The starting design is a nanobody that sits on a bacterial phytanoyl-CoA dioxygenase with all three of its CDR loops engaged.

Target: MDTDCIAHEETFLKLFESKKLFSFFEMYFNERALTFDHKWLRAIFPGGYIGLHFDNVYMGRGSGQVHTVWNPIGDINTELGTLVVNVGSHQKRKNQLIESYGMIDVDRDNMEGWYSHDPREYTEKYGGQWQTSNINADDIIIITMFTMHCSTLNVTDGNRYSRDIRFQPASDSVDERWYGKDRFGHPAFCFGFRRLRSHQ

Starting nanobody: EVQLVESGGGLVQPGGSLRLSCTTSTSISPFYYVGWYRQAPGKQRELVASIEIFDIIYYADSMKGRFTISRDNARNTVFLEMNNLTTEDTAVYYCNARPPIGPYKTEPYWGQGTQVTVSS

Predicted starting complex, target first:
């Protein structure tokens, strides 16, 4: 059973309140939850898309149990650049990907963090299916650090906006780039990098 | 530079069928998006159907059930099968391809179009 994505459950798609999200994750982790202080706003401009990646390459200096709550800002359909996720990858082959591409740290390695612009390369090697839907403004999607994902192409004249919020077990180590009083104040984490740029 | 050549247009009676082809000068395997558009005289160009690199297919509401988009990467060709045609389908049909120029952007290319005329 693939547990990389908790997307599209009606109850999860309607979770919108911060208190409800904490209650959900504390029940899910069976311990106290921690959310990152940094919040992500993403934009896809006309003619744009977000390339294939998983999030560990951006926030892998702490817990491996970070979960992303993806929130649309407005209704998002396939013409606007909706979220696309891979479900059902071959676990043993995916472990090889985690030990290669997954060892990238975009800030240490000065890289953009995408795996490939051709998602068929991924499915040919690792299997799974690409899943997406039209997403209503009140929906949420929850993915893990190792869920391969990307977007459809924005072929409209409008912008696609979304927001990412991250949760982890409070007992796990934290990636200090995204949490703490001095996040982005630490010299190693502040140089020339922000995840809240409109073009991710 | 990518060149697109549409073909397969022509004159057909109502209720008839046509198969349009869009052939590219380079491989279509890396193209993130290929779409069929049409423009009738005096009207704006409108999306008819599209296929993305994930094989995610879109059809405009009025084309659902009548039109089928597909691609053949080995022949660098995207097809539009059009069935049960009506005079409202008379237009110039254009192919649009949008190859990636990085992990965040694509660049659009258009063909010169092929005429479809449905005449009773």
């Amino acid at each position: 059973m693939d547990t990389d994505c908790i997307a599209h459950e009606e109850t999860f798609l309607k979770l919108f309140e911060s208190k409800k999200l904490f209650s959900f994750f504390e029940m899910y982790f069976n311990e106290r939850a921690l959310t990152f202080d940094h919040k992500w706003l993403r934009a896809i401009f006309p003619g744009g898309y977000i390339g294939l990646h998983f999030d560990n390459v951006y926030m892998g200096r702490g817990s491996g149990q970070v979960h992303t709550v993806w929130n649309p800002i407005g209704d998002i359909n396939t013409e606007l650049g909706t979220l696309v996720v891979n479900v059902g990858s071959h676990q043993k082959r995916k472990n090889q990907l985690i030990e290669s591409y997954g060892m990238i740290d975009v800030d240490r390695d000065n890289m953009e963090g995408w795996y490939s612009h051709d998602p068929r390369e991924y499915t040919e090697k690792y299997g799974g299916q690409w899943q997406t839907s039209n997403i209503n403004a009140d929906d949420i999607i929850i993915i893990t650090m190792f869920t391969m994902h990307c977007s459809t192409l924005n072929v409209t004249d409008g912008n696609r906006y979304s927001r990412d919020i991250r949760f982890q077990p409070a007992s796990d180590s934290v990636d200090e780039r995204w949490y703490g009083k001095d996040r982005f104040g630490h010299p190693a984490f502040c140089f020339g990098f922000r995840r809240l740029r409109s073009h991710q | 530079e990518v060149q697109l050549v549409e073909s397969g247009g022509g004159l057909v009676q109502p209720g008839g069928s046509l198969r349009l082809s869009c052939t590219t000068s380079t491989s279509i395997s890396p193209f993130y998006y290929v779409g069929w558009y049409r423009q009738a005289p005096g009207k704006q160009r409108e999306l008819v159907a599209s296929i993305e690199i994930f094989d995610i297919i879109y059809y405009a509401d009025s084309m659902k059930g009548r039109f089928t988009i597909s691609r053949d990467n080995a022949r660098n060709t995207v097809f539009l099968e059009m069935n049960n045609l009506t005079t409202e389908d008379t237009a110039v049909y254009y192919c649009n391809a949008r190859p990636p120029i990085g992990p965040y952007k694509t660049e659009p290319y258009w063909g010169q179009g092929t005429q479809v005329t449905v005449s009773s």

Numbering is sequential along each chain and follows no antibody scheme. CDR1 covers the target surface around Leu153, CDR2 reaches a hydrophobic patch around Trp130, and CDR3 pairs with the backbone from Gly47 to Gly51. All structures and outcomes here are computed predictions, with no experiment behind them. Each round edits the baseline, the best nanobody so far.

Round 1 changes tyrosines 32 and 33 to serine. Tyr32 rests on target Tyr49, Thr152 and Leu153 and hydrogen-bonds to the Ser151 backbone, while Tyr33 covers target Leu153 and Val155. The variant ranks far lower. It cannot be placed reliably, which suggests that one or both rings help seat the nanobody.

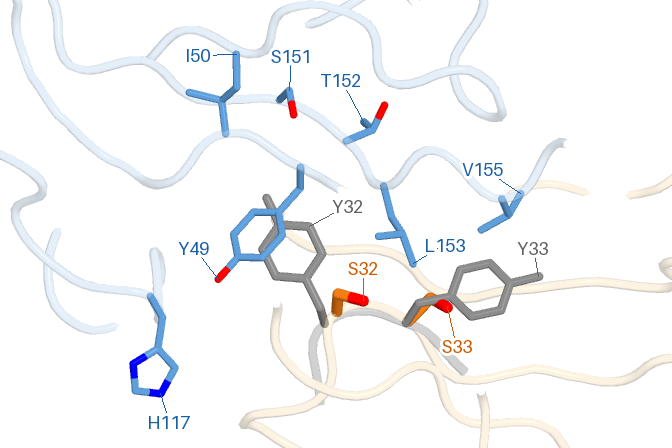
Tyrosines 32 and 33 (gray) to serine (orange), overlaid on the baseline pose near target Tyr49, Leu153 and Val155 (blue). Only one of the repeated predictions is pictured each time, with dashes for its possible hydrogen bonds; the text follows the consensus of the predictions, so the two can differ.

Round 2 changes threonine 106 to serine. Thr106 hydrogen-bonds to target Gly47 through both backbone and side chain, and leans on target Tyr49 and Leu153. The modelled interface deteriorates. Serine keeps only the side-chain bond, and binder Tyr104 loses its backbone pairing with target Tyr49. Threonine's methyl group probably supplies packing that steadies this stretch.

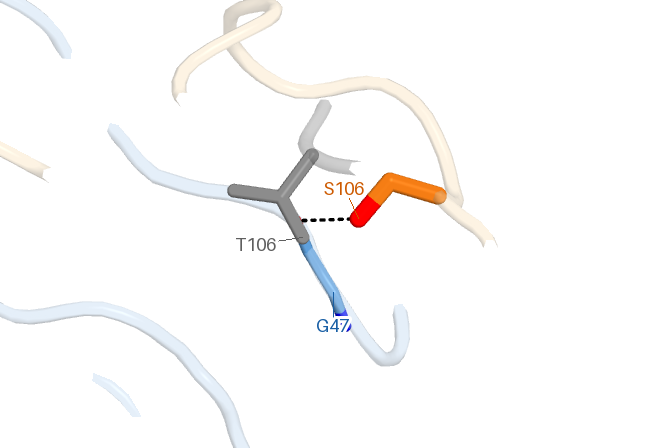
Threonine 106 to serine beside target Gly47, with the baseline overlaid on the new pose.

Round 3 changes tyrosine 32 to leucine and tyrosine 33 to arginine, replacing the rings that flank target Leu153. The result is a far poorer predicted binder, again with no dependable placement. Larger substitutes than serine apparently do not suffice, although the effects of the two edits cannot be separated.

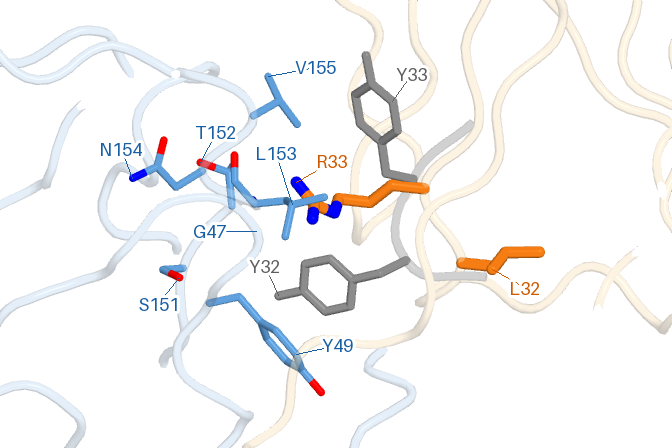
Tyrosine 32 to leucine and tyrosine 33 to arginine, overlaid on the baseline pose near target Tyr49 and Leu153.

Round 4 changes glycine 102 to serine and lysine 105 to tyrosine. The Gly102 backbone bonds to target Tyr49, and Lys105 only grazes target Gly47 to Tyr49. The variant ranks higher and becomes the baseline. Ser102 keeps the bond and Tyr105 adds only a faint touch on target His199, so the contacts do not explain the gain.

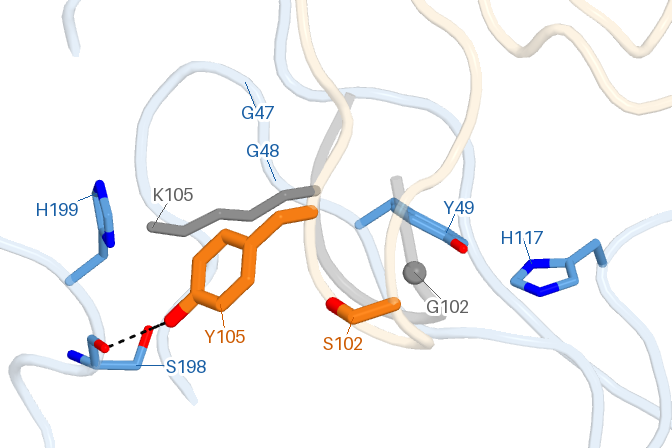
Glycine 102 to serine and lysine 105 to tyrosine, near target Gly47, Tyr49 and His199.

Round 5 changes isoleucine 53 to valine and proline 100 to leucine. Ile53 contacts target Pro119 and Arg120, and Pro100 lies against target Tyr49 and His117. This pair ranks lower. Both replacements keep those neighbours, but binder Pro103 loses target Trp114 and its backbone bond to target Gly51. Proline's rigidity at position 100 may help shape CDR3.

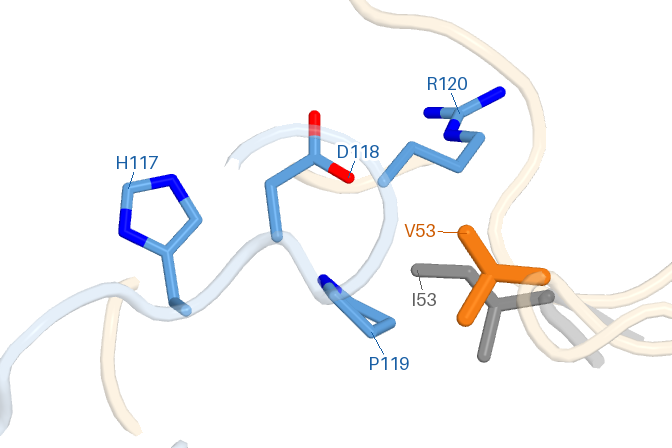
Isoleucine 53 to valine, near target Pro119 and Arg120.

Round 6 changes binder tyrosine 58 and proline 103 to arginine. Tyr58 just brushes target Glu79, while Pro103 pairs with target Gly51 and rests on Glu112 and Trp114. The ranking is essentially unchanged, so the baseline stays. Arg58 forms a salt bridge with target Glu79, and Arg103 retains target Gly51 and Trp114 while bonding to the Glu112 backbone. These polar contacts may only repay the cost of displacing water.

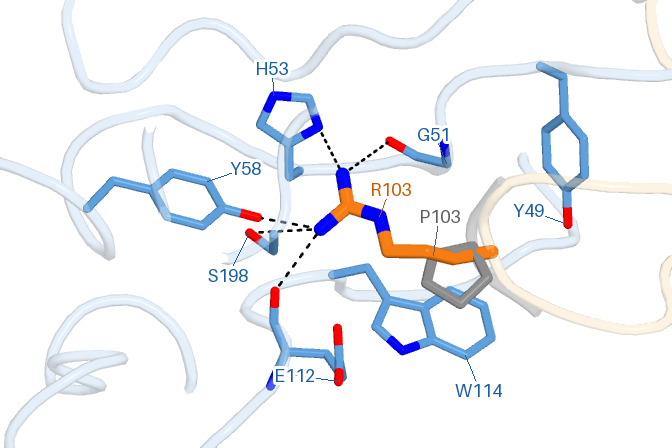
Proline 103 to arginine, near target Gly51, Glu112 and Trp114.

Round 7 changes proline 30, which sits against target His117 and Asp118, to serine. The modelled interface improves, and the edit is kept. Ser30 has no persistent partner, and binder Ser29 loses its bond to target Asp118. Since no contact is gained, a more relaxed CDR1 backbone is one possible explanation.

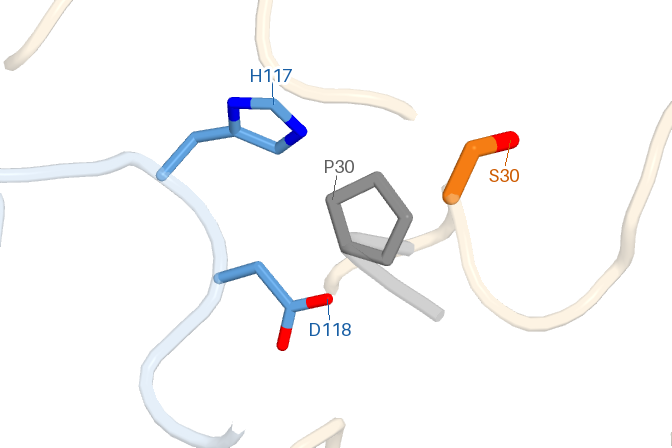
Proline 30 to serine, near target His117 and Asp118.

Round 8 changes serine 30 to asparagine and threonine 106 to serine. Ser30 is largely free, whereas Thr106 engages target Gly47, Tyr49 and Leu153. The design ranks far lower. Asn30 skims target Arg120, and Ser106 loses both the side-chain bond to target Gly47 and the packing on Tyr49. That packing also disappears in round 2, again implicating the methyl group, though asparagine may contribute.

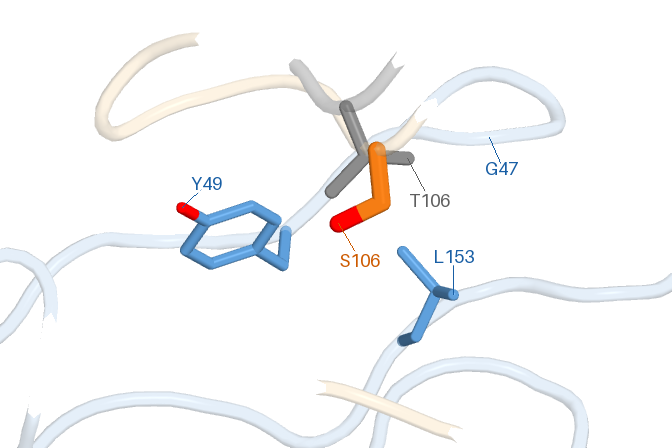
Threonine 106 to serine, near target Gly47, Tyr49 and Leu153.

Round 9 changes tyrosine 33 to phenylalanine and proline 99 to leucine. Tyr33 covers target Leu153 and Val155, while Pro99 makes no lasting contact. This is a better predicted binder, and both edits carry forward. Phe33 keeps the same partners and Leu99 stays uninvolved, but binder Tyr32 gains target Pro119 and binder Glu52 gains target Leu153. A plain ring may suit this nonpolar surface, although either edit could be responsible.

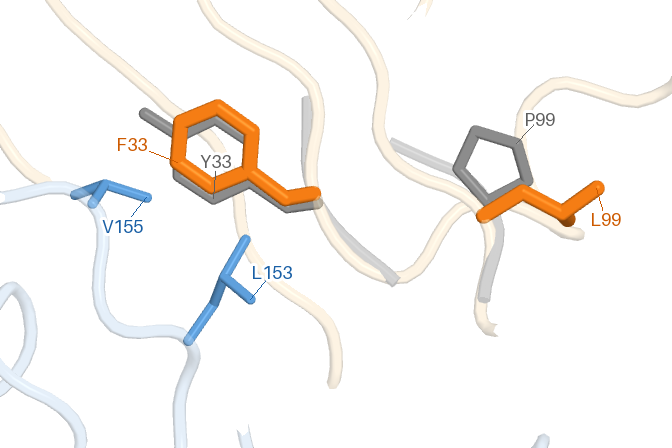
Tyrosine 33 to phenylalanine and proline 99 to leucine, with target Leu153 and Val155.

Round 10 changes serine 102 to tyrosine and proline 103 to phenylalanine. Their backbones bond to target Tyr49 and Gly51 respectively, with Pro103 also touching target Glu112 and Trp114. The modelled interface deteriorates. Both bonds survive, and Phe103 trades target Glu112 for packing on Gly51 and His53, while binder Tyr32 loses target Pro119. The added bulk may shift how the nanobody sits.

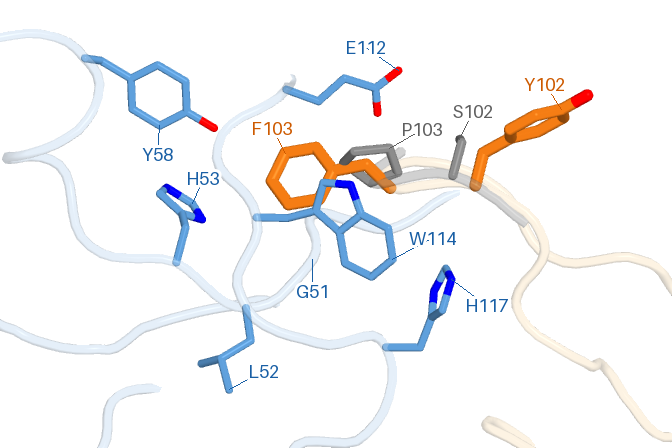
Serine 102 to tyrosine and proline 103 to phenylalanine, near target Gly51, His53 and Trp114.

Round 11 changes proline 103 to tryptophan and tyrosine 104 to isoleucine. Pro103 meets target Gly51, Glu112 and Trp114, and Tyr104 pairs with target Tyr49 while reaching Ile50, His199 and Gln200. The variant ranks about level and is not adopted. Trp103 adds a hydrogen bond to target Glu112, and Ile104 keeps only its backbone pairing. Either gain and loss cancel, or the backbone matters most here.

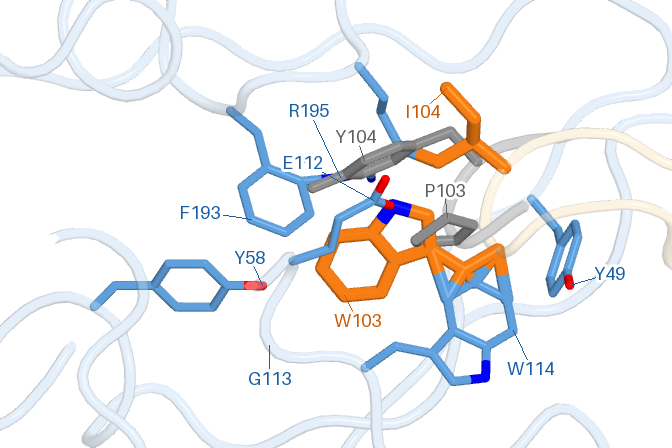
Proline 103 to tryptophan and tyrosine 104 to isoleucine, near target Tyr49, Glu112 and Trp114.

Round 12 changes phenylalanine 54 to lysine and serine 102 to leucine. Phe54 nestles among target Val84, Pro119, Trp130 and Cys150, and the Ser102 backbone bonds to target Tyr49. A far poorer predicted binder results, with no trustworthy pose. Placing a charge in the hydrophobic patch is the likely cause, though leucine may add to the loss.

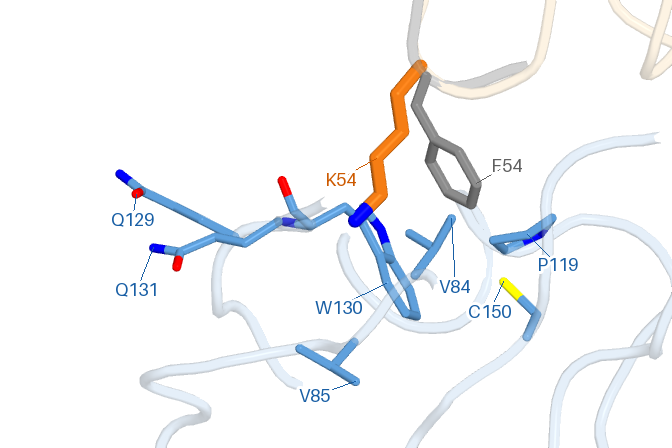
Phenylalanine 54 to lysine, overlaid on the baseline pose near target Val84, Pro119, Trp130 and Cys150.

Round 13 changes phenylalanine 54, in that same patch, to tryptophan. The single edit ranks lower. Trp54 touches the same target residues, so the contacts offer no explanation, but the larger ring may fit less comfortably.

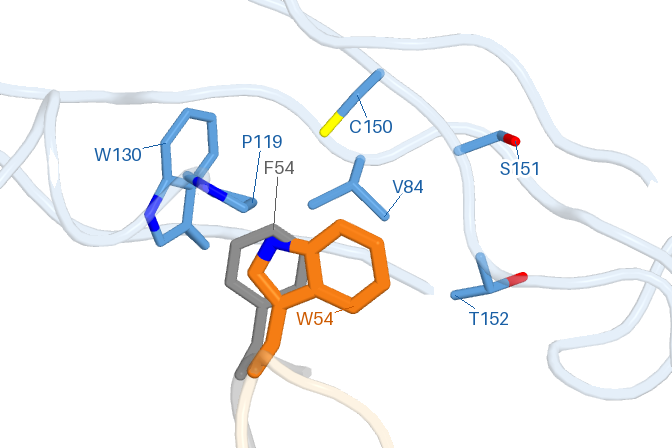
Phenylalanine 54 to tryptophan, near target Val84, Pro119, Trp130 and Cys150.

Round 14 changes proline 100 to tyrosine and proline 103 to leucine. Pro100 rests on target Tyr49, Trp114 and His117, and Pro103 meets target Gly51, Glu112 and Trp114. The modelled interface deteriorates sharply. Tyr100 loses target Trp114, Leu103 loses the pairing with target Gly51, and binder Tyr32 no longer bonds to target Ser151. As in round 5, replacing Pro100 plausibly disturbs the loop.

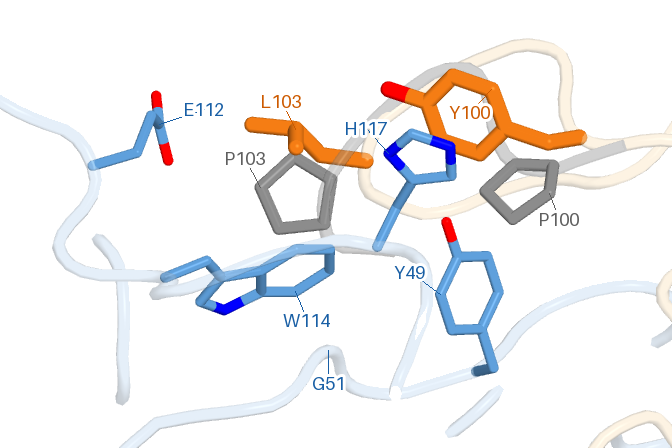
Proline 100 to tyrosine and proline 103 to leucine, near target Tyr49, Gly51 and Trp114.

Round 15 changes tyrosine 32 to histidine and arginine 98 to serine. Tyr32 engages target Tyr49, Pro119 and Ser151, while Arg98 bonds to the target Gly47 backbone and lies along Leu153. The variant is a poorer predicted binder. His32 retains only target Tyr49 and adds a bond to the His117 backbone, and Ser98 scarcely reaches target Leu153. One or both side chains are probably too short.

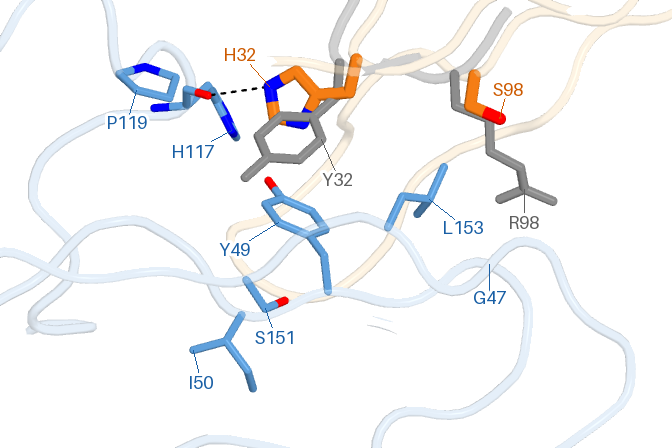
Tyrosine 32 to histidine and arginine 98 to serine, near target Gly47, Tyr49, His117 and Leu153.

Round 16 changes serine 29 to tyrosine and serine 102 to isoleucine. Their backbones bond to target Arg120 and Tyr49 respectively. The design ranks lower. Tyr29 adds packing on target Arg120, but Ile102 loses its bond and binder Pro103 unpairs from target Gly51. A branched side chain at 102 may distort the CDR3 backbone, though its effect is not isolated.

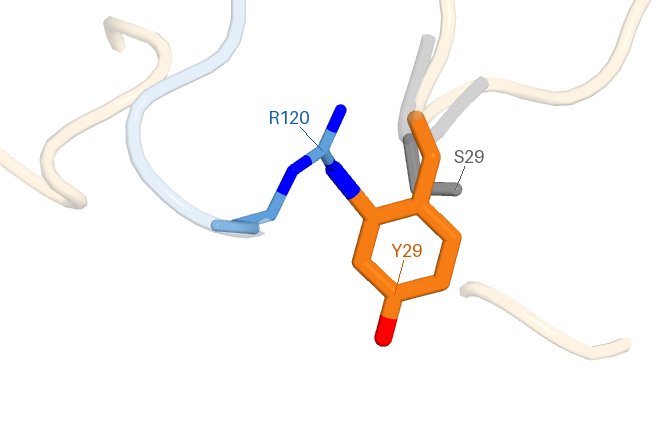
Serine 29 to tyrosine, beside target Arg120.

The best design is the round 9 baseline, which ranks far higher than the start and has a confidently modelled interface. It carries proline 30 to serine, tyrosine 33 to phenylalanine, proline 99 to leucine, glycine 102 to serine and lysine 105 to tyrosine.

Final nanobody: EVQLVESGGGLVQPGGSLRLSCTTSTSISSFYFVGWYRQAPGKQRELVASIEIFDIIYYADSMKGRFTISRDNARNTVFLEMNNLTTEDTAVYYCNARLPISPYYTEPYWGQGTQVTVSS

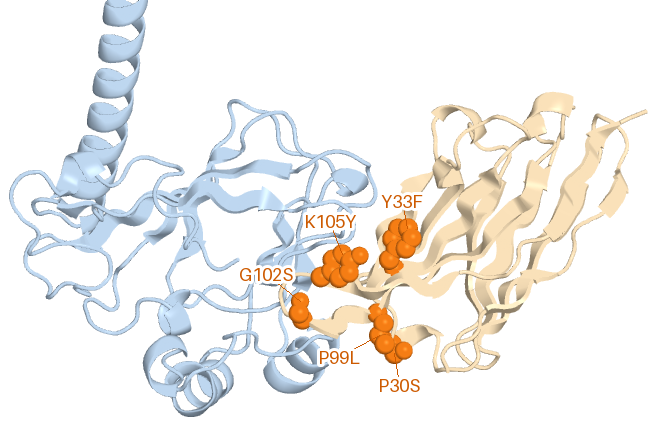
The final complex, with the target pale blue, the nanobody pale orange and the side chains that differ from the start as orange spheres.

The predictions favor a binder that combines aromatic packing with backbone pairing. Phenylalanine at binder position 54 suits the patch formed by target Val84, Pro119, Trp130 and Cys150. Binder Tyr32 and a ring at 33 cover the surface around target Tyr49, Leu153 and Val155, probably helped by the long side chain of binder Arg98. CDR3 does best paired with target Gly47, Tyr49 and Gly51, with proline at 100, a small residue such as serine at 102, and threonine at 106. Serine is preferred to proline at binder position 30, while 103 and 104 tolerate some substitutions that preserve the pairing.

The predictions disfavor tryptophan at 54 and serine at 106. On the less direct evidence of paired edits, they also disfavor lysine at 54, removing both rings at 32 and 33, replacing Pro100, and adding bulk at 102. Extra contacts, even a salt bridge, do not by themselves ensure a better predicted binder.